User: A phenylalanine sits midway between two aspartates in a loop of this target, the substrate-binding protein of a bacterial ABC transporter. I have its sequence, possibly a single domain, and a nanobody to start from.

Target: MVKKELPVIPFDRSDDLHNLEIIDSADMVLFMAGNQFMAMPEIIAGFQKEYPDINKIYYETLPPGLELKQILVGGAQFRDIILDVFPDIILVP

Starting nanobody: QVQLVESGGGLVQPGGSLRLSCAASGFTFSRYIMAWFRQAPGKEREGVSWLARLGGLTTYVDSVKDRFTISRHNANNTVYLQMNMLKPEDTAIYYCAATKSRRGVRIEEYYDYWGQGTQVTVSS

This is the structural model for those sequences.
């Protein structure tokens, strides 16, 4: 495929882009399903045991189909921002 | 100083297999996304496969998915590309590349370090 359009993240999903303000300085990028958000503190604690210098985490809790499309095409658009981040880890059911 | 050196290219028949190696020195693997790119004659260089820094997440372009596997061997600081079920359209120069950027990983201009390339030719 030579050209791909970026998936568009709807404006009302801004709460699914966690810590977006620190994305450029984040130590880790994580994509996960929204129904796993409540496990996030345990997930973070587990990573910090293994990698104690990880402090700033950007993560997404978008629908898994949208997250996978973002990975496959290499980015997504949210308002006037191009989110072309590659996750370190993806957590899907 | 960072160096990337590819090896393992060659001539192989359709349906065959090759394993490319990229020996890395001068940097810490866990700080870089590692990738393979390829350039077929007369075409633009394209990304093939990507290996995330920390969790071992791998991704592939559709044309090689389920045939190619990117991996790393920490003891040797080496990234591999196992290529199975090779097709004539896989003929290209294959490049290993590394970036600290978590953004634009499919864009070759964001890659800081490149190997010299290794030729893979798939022909009967």
């Amino acid at each position: 495929m030579v050209k791909k359009e970026l998936p568009v993240i709807p404006f009302d999903r801004s709460d699914d882009l966690h810590n977006l303000e620190i994305i450029d300085s984040a130590d880790m990028v994580l994509f996960m399903a929204g129904n796993q958000f409540m496990a996030m503190p345990e997930i973070i604690a587990g990573f910090q045991k293994e990698y104690p210098d990880i402090n700033k985490i950007y993560y997404e809790t978008l629908p898994p189909g949208l997250e996978l499309k973002q990975i496959l095409v290499g980015g997504a658009q949210f308002r006037d921002i191009i989110l072309d981040v590659f996750p370190d880890i993806i957590l899907v059911p | 100083q960072v160096q990337l050196v590819e090896s393992g290219g060659g001539l192989v028949q359709p349906g065959g297999s090759l394993r490319l190696s990229c020996a890395a020195s001068g940097f810490t693997f866990s700080r870089y996304i590692m990738a393979w790119f390829r350039q077929a004659p007369g075409k633009e260089r394209e990304g093939v496969s990507w290996l995330a820094r920390l969790g071992g997440l791998t991704t592939y372009v559709d044309s090689v998915k389920d045939r190619f596997t990117i991996s790393r061997h920490n003891a040797n600081n080496t990234v591999y590309l196992q290529m199975n079920m090779l097709k004539p359209e896989d003929t290209a120069i294959y490049y290993c590349a590394a970036t600290k950027s978590r953004r634009g990983v499919r864009i070759e201009e964001y890659y800081d370090y490149w190997g010299q390339g290794t030729q893979v030719t798939v022909s009967s």

How should I read the results?

Advisor: All structures and binding changes here come from a computer model's judgment of predicted interfaces, and none is measured. Residues are numbered sequentially along each chain, without an antibody scheme. Each round is compared with the current lead, initially the starting nanobody. That design has no reliable docking position, so its residues have no assignable contacts.

User: What happens with Arg106 to Leu, in the nanobody's CDR3?

Advisor: The swap is predicted to weaken binding. It trades a positive charge for a hydrocarbon side chain, but the docking stays uncertain, so no contact explains the loss.

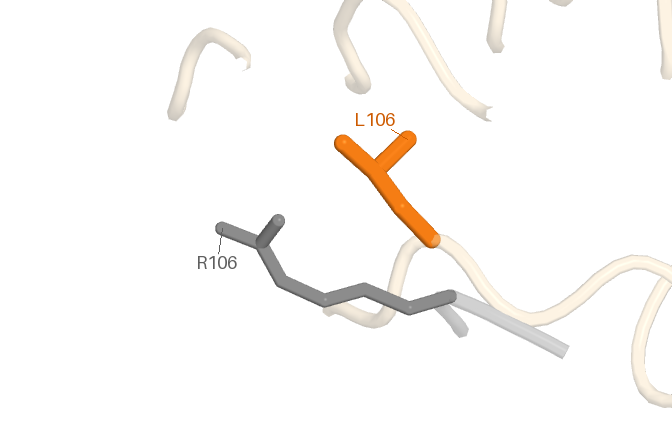
Arg106 to Leu, with the old binder laid onto the new pose, the old side chain gray and the new one orange; target residues, blue in close-ups, are too distant to appear. In every panel, a dashed line is a polar contact in that particular model; the discussion ignores those that don't recur across predictions.

User: What about Arg53 to Tyr in CDR2, together with Arg102 to Leu and Arg106 to His in CDR3?

Advisor: The combination is predicted to be damaging, and its placement is unresolved. Shedding so much positive charge may suit this aspartate-rich surface poorly, though no single swap can be blamed.

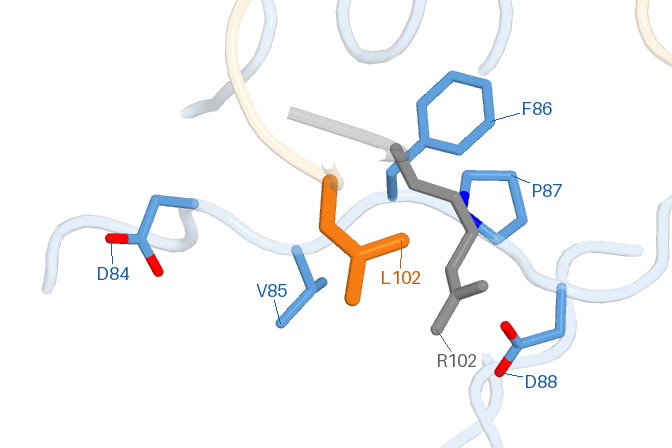
Arg102 to Leu, with the old binder laid onto the new pose, beside target residues Asp84 through Asp88.

User: And Arg103 to Thr, also in CDR3?

Advisor: Binding is predicted to weaken. Threonine lacks arginine's reach and charge, which could matter, but there is no dependable pose to check this against.

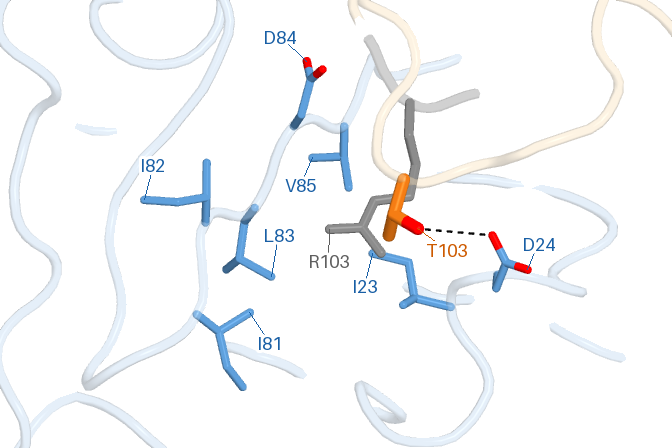
Arg103 to Thr, with target Ile23, Asp24, Ile82, Asp84 and Val85.

User: Next door, how does Gly104 to Arg fare?

Advisor: This is predicted to be damaging, with the docking still unclear. Adding positive charge does not help everywhere, and the loop may need glycine's small size or flexibility here.

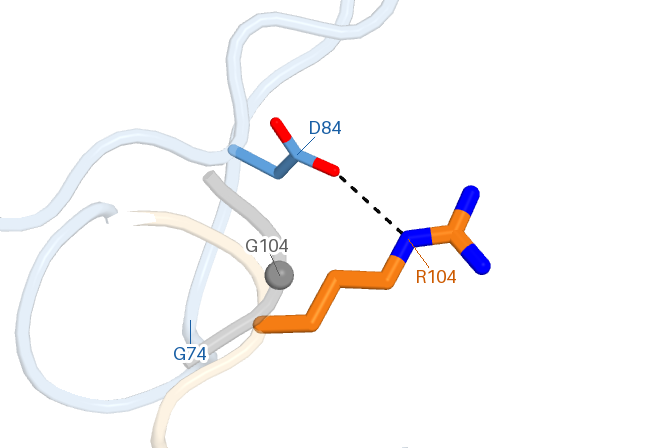
Gly104 to Arg, with target Gly74 and Asp84.

User: In CDR2, what does Leu54 to Ile do?

Advisor: It is predicted to be tolerated, with essentially no change. The side chains are similar in size and hydrophobicity, and neither gives a settled pose. The starting design stays the current lead.

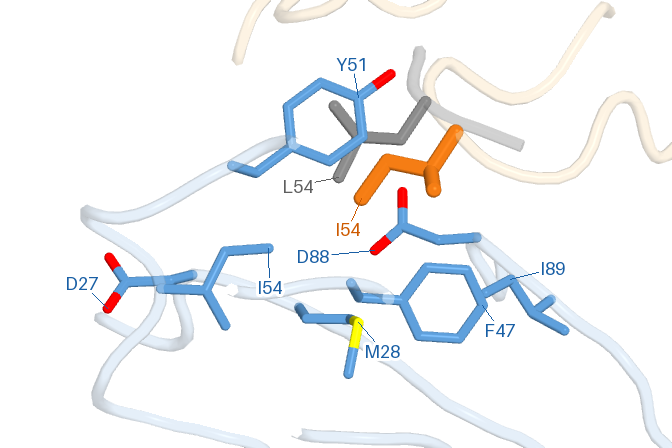
Binder Leu54 to Ile, with target Asp27, Met28, Phe47, Tyr51 and Asp88.

User: Further along that loop, Leu57 to Asp?

Advisor: Weaker binding is predicted. No contacts can be trusted, but replacing a hydrophobic group with an acid could remove packing and repel the target's own acids.

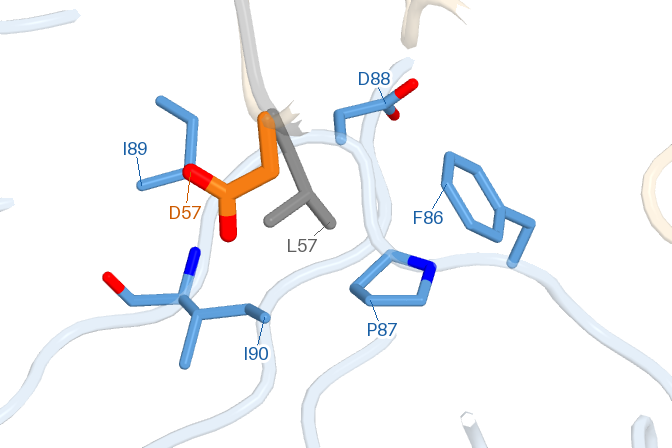
Leu57 to Asp, with target residues Phe86 through Ile90.

User: How about Ile33 to Phe, in CDR1?

Advisor: The swap is predicted to be damaging. A rigid ring might be too bulky here, although the uncertain docking leaves that a guess.

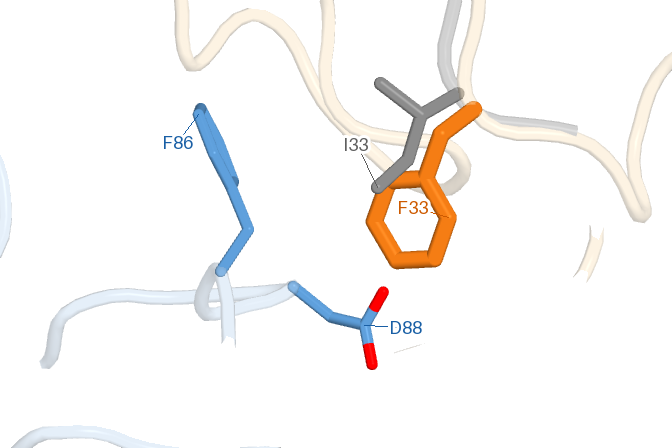
Ile33 to Phe, with target Phe86 and Asp88.

User: Back in CDR3, what comes of Tyr111 to Phe?

Advisor: It is predicted to weaken binding. Only a hydroxyl is removed, and with no reliable pose the cause is unexplained.

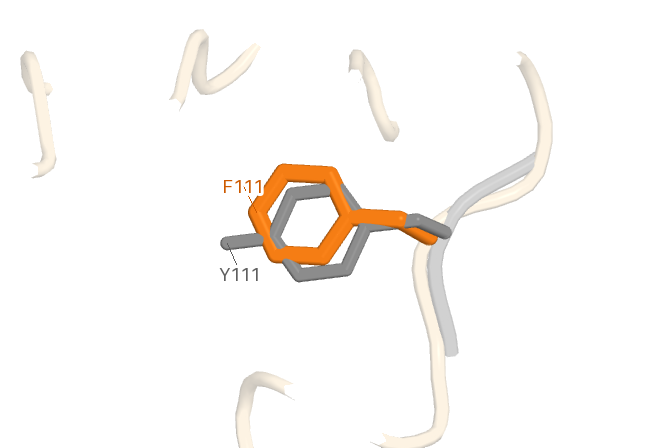
Tyr111 to Phe, with the old binder laid onto the new pose and no target residue near enough to draw.

User: Suppose CDR1 takes Ile33 to Glu?

Advisor: That is predicted to be tolerated, about level with the current lead, and it is not kept. The docking remains undefined. Since a flexible acid passes where phenylalanine does not, shape may matter more than hydrophobicity at this stage.

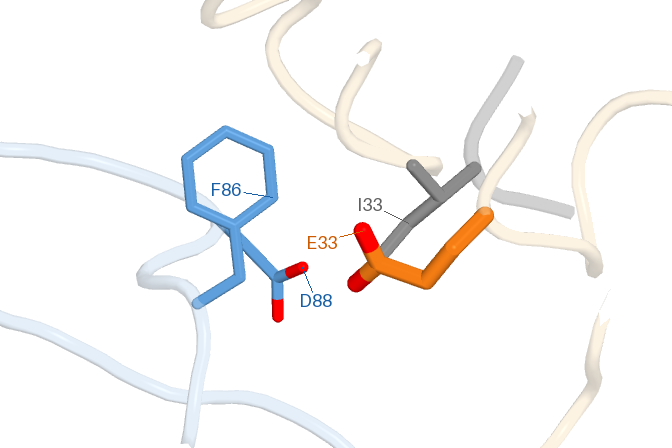
Ile33 to Glu, with target Phe86 and Asp88.

User: And Ala52 to Gln, in CDR2?

Advisor: Binding is predicted to stay much the same. The longer, polar side chain brings no clear pose, and alanine stays.

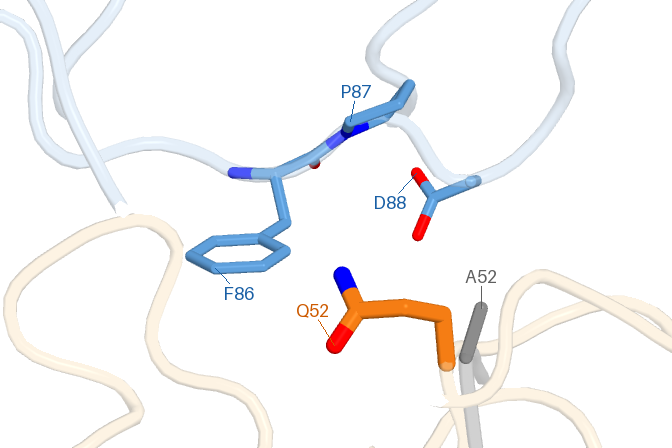
Ala52 to Gln, with target Phe86, Pro87 and Asp88.

User: What does Tyr110 to Asn do in CDR3?

Advisor: It is predicted to strengthen binding, and this variant becomes the current lead. The nanobody now docks in a definable way, yet Asn110 makes no lasting contact with the target. The benefit is probably indirect, perhaps because losing the large ring lets CDR3 settle differently.

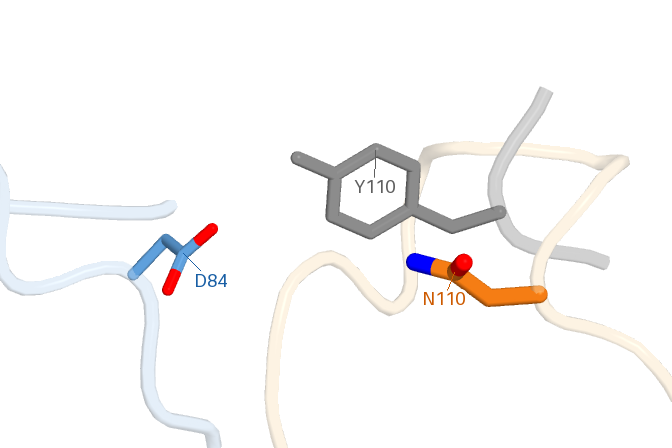
Tyr110 to Asn, with target Asp84.

User: On that design, what about Leu51 to Val in CDR2, with Arg103 to Ile and Arg106 to Leu?

Advisor: The binder's Leu51 only grazes target Phe86. Arg103 forms salt bridges with target Asp24 and Asp84, hydrogen bonds to the Ile82 backbone, and lies against Asp84 and Val85. Arg106 hydrogen bonds to the target's Leu72 backbone and rests on Gly74.

Together the swaps are predicted to be severely damaging, and the defined pose is lost. Hydrocarbon side chains cannot replace those polar bonds. The blame cannot be divided, but the earlier losses from replacing each arginine alone suggest that both matter.

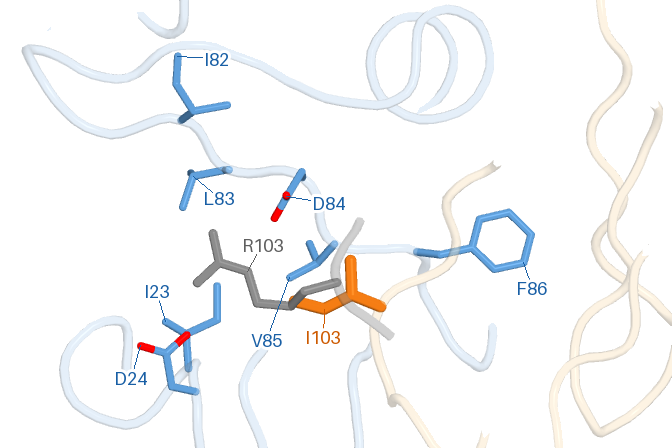
Arg103 to Ile, with the variant laid onto the earlier design's pose, near target Ile23, Asp24 and Ile82 through Phe86.

User: How do Leu57 to Phe, Gly104 to Leu and Val105 to Asn fare together?

Advisor: Leu57 nestles against target Ile71, Phe86 and Pro87. The backbone of Gly104 hydrogen bonds to both the backbone and side chain of target Asp84, while Val105, in CDR3, leans on Phe86.

This set is predicted to weaken binding sharply, leaving no credible pose. Added bulk at 57 could crowd the hydrophobic patch, a side chain at 104 could disturb the backbone pairing, and asparagine is a polar neighbor for a phenyl ring. The round cannot separate these possibilities.

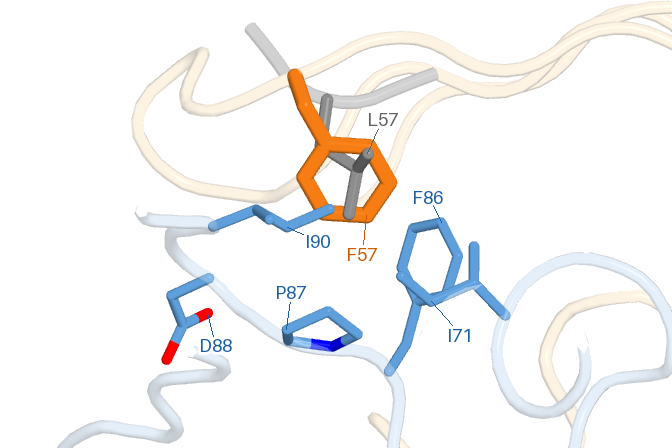
Leu57 to Phe, with target Ile71, Phe86, Pro87, Asp88 and Ile90.

User: What about Arg102 to Tyr alone?

Advisor: Arg102 forms a salt bridge with target Asp88, hydrogen bonds to the backbones of Ala26 and Asp27, and touches Val29. Its own backbone pairs with that of target Phe86.

The swap is predicted to be advantageous and joins the current lead. Tyr102 keeps the backbone pairing, hydrogen bonds to the target's Ile23 and Ala26 backbones, and packs against Ala26, Val29 and Val85. Elsewhere, binder Ala52 gains contact with target Asp88, and binder Thr59 with Ile71. The ring probably fills this partly hydrophobic spot while its hydroxyl satisfies backbone groups, outweighing the lost salt bridge.

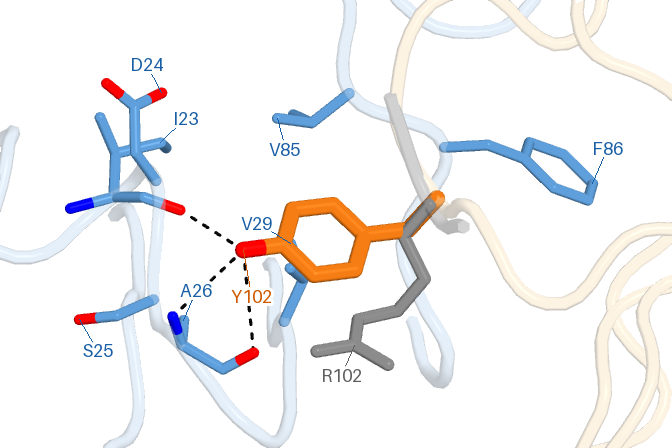
Arg102 to Tyr, with target Ile23, Ala26, Val29, Val85 and Phe86.

User: And Thr99 to Lys, Val105 to Ala and Glu108 to Pro, all in CDR3?

Advisor: Thr99 and Glu108 have no persistent target contacts, and Val105 sits against target Phe86.

The trio is predicted to strengthen binding, so all three are carried forward. Ala105 still touches Phe86, while Lys99 and Pro108 make no steady contact. Binder Arg103 loses its packing on target Val85, and Arg106 its packing on Val73, so the contacts do not explain the gain. A more positive net charge or a stiffer loop might, but no swap can be credited individually.

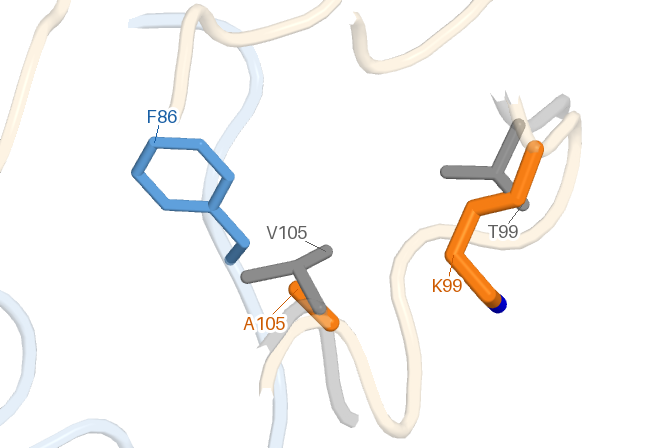
Val105 to Ala and Thr99 to Lys, with target Phe86.

User: What happens with Ile107 to Leu?

Advisor: Ile107, in CDR3, has no regular contact with the target. The swap is predicted to be tolerated without a gain, so it is not adopted. Leu107 likewise makes no steady contact, which probably explains the indifference, although binder Gly55 loses its backbone hydrogen bond with target Asp88.

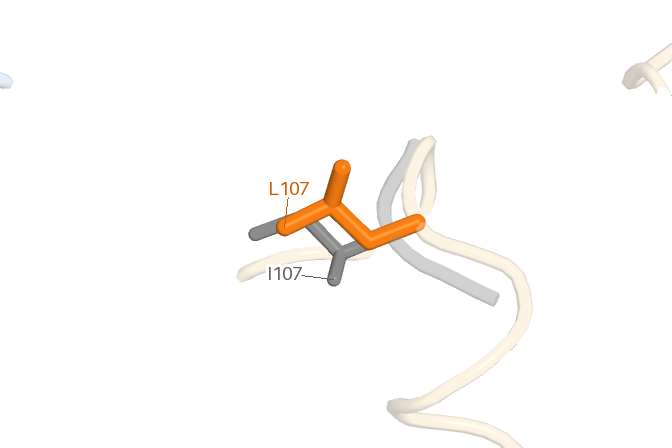
Ile107 to Leu, with no target residue close enough to draw.

User: And the binder's Leu54 to His?

Advisor: Leu54 packs against target Met28 and Asp88. Replacing it is predicted to be damaging.

His54 hydrogen bonds to the target's Asp27 backbone, packs on Phe47, Tyr51 and Asp88, and bonds to Asp88 through its own backbone. Binder Tyr102 also gains contacts with target Asp27, Met28 and Asp88. However, binder Arg53 loses its salt bridge and packing with Asp88 and its hydrogen bond to the Asp27 backbone. The new contacts seem not to repay the loss of that anchor and of leucine's packing on Met28.

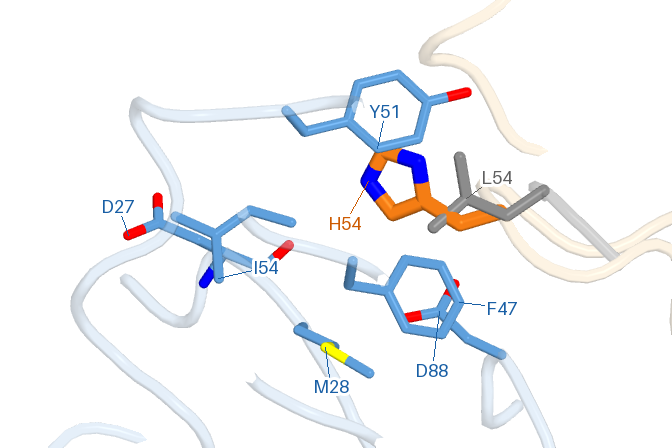
Binder Leu54 to His, with target Asp27, Met28, Phe47, Tyr51 and Asp88.

User: Which design comes out best overall?

Advisor: The one carrying Thr99 to Lys, Arg102 to Tyr, Val105 to Ala, Glu108 to Pro and Tyr110 to Asn. It is predicted to bind far more strongly than the start, with moderate confidence in the modelled interface.

Final nanobody: QVQLVESGGGLVQPGGSLRLSCAASGFTFSRYIMAWFRQAPGKEREGVSWLARLGGLTTYVDSVKDRFTISRHNANNTVYLQMNMLKPEDTAIYYCAAKKSYRGARIPENYDYWGQGTQVTVSS

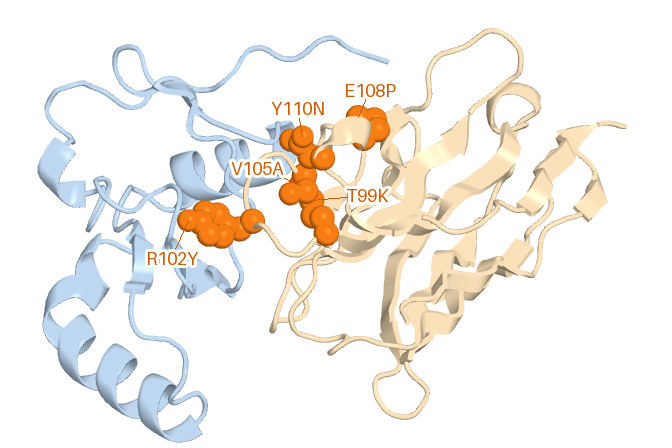
The whole final complex, with the target pale blue, the binder pale orange and the side chains that differ from the start as orange spheres.

User: So what does this target want from a binder?

Advisor: The predictions favor a nonpolar cradle around target Phe86, formed here by binder Ile33, Trp50, Ala52, Leu57, Thr59 and Ala105. Leu57 extends the packing to target Ile71, Pro87 and Ile90, and an aliphatic side chain at binder position 54 suits Met28. At 102 they favor tyrosine, with its ring against the target's valines and its backbone paired with Phe86.

Around that core, they favor well-placed arginines: binder Arg103 for target Asp24 and Asp84, Arg53 for Asp88, and Arg106 for the backbone from Ile71 to Val73. Binder Gly104 and Gly55 supply backbone bonds to target Asp84 and Asp88. Salt bridges from binder Arg31 to target Asp53 and from binder Asp62 to target Lys4 also appear, though no round tests them.

The predictions argue against stripping the arginines at 103 and 106, adding bulk at 104, or placing an acid at 57, phenylalanine at 33 or 111, or histidine at 54. They also favor attention to CDR3 positions outside the contact surface, such as 110, where asparagine is predicted to serve better than tyrosine.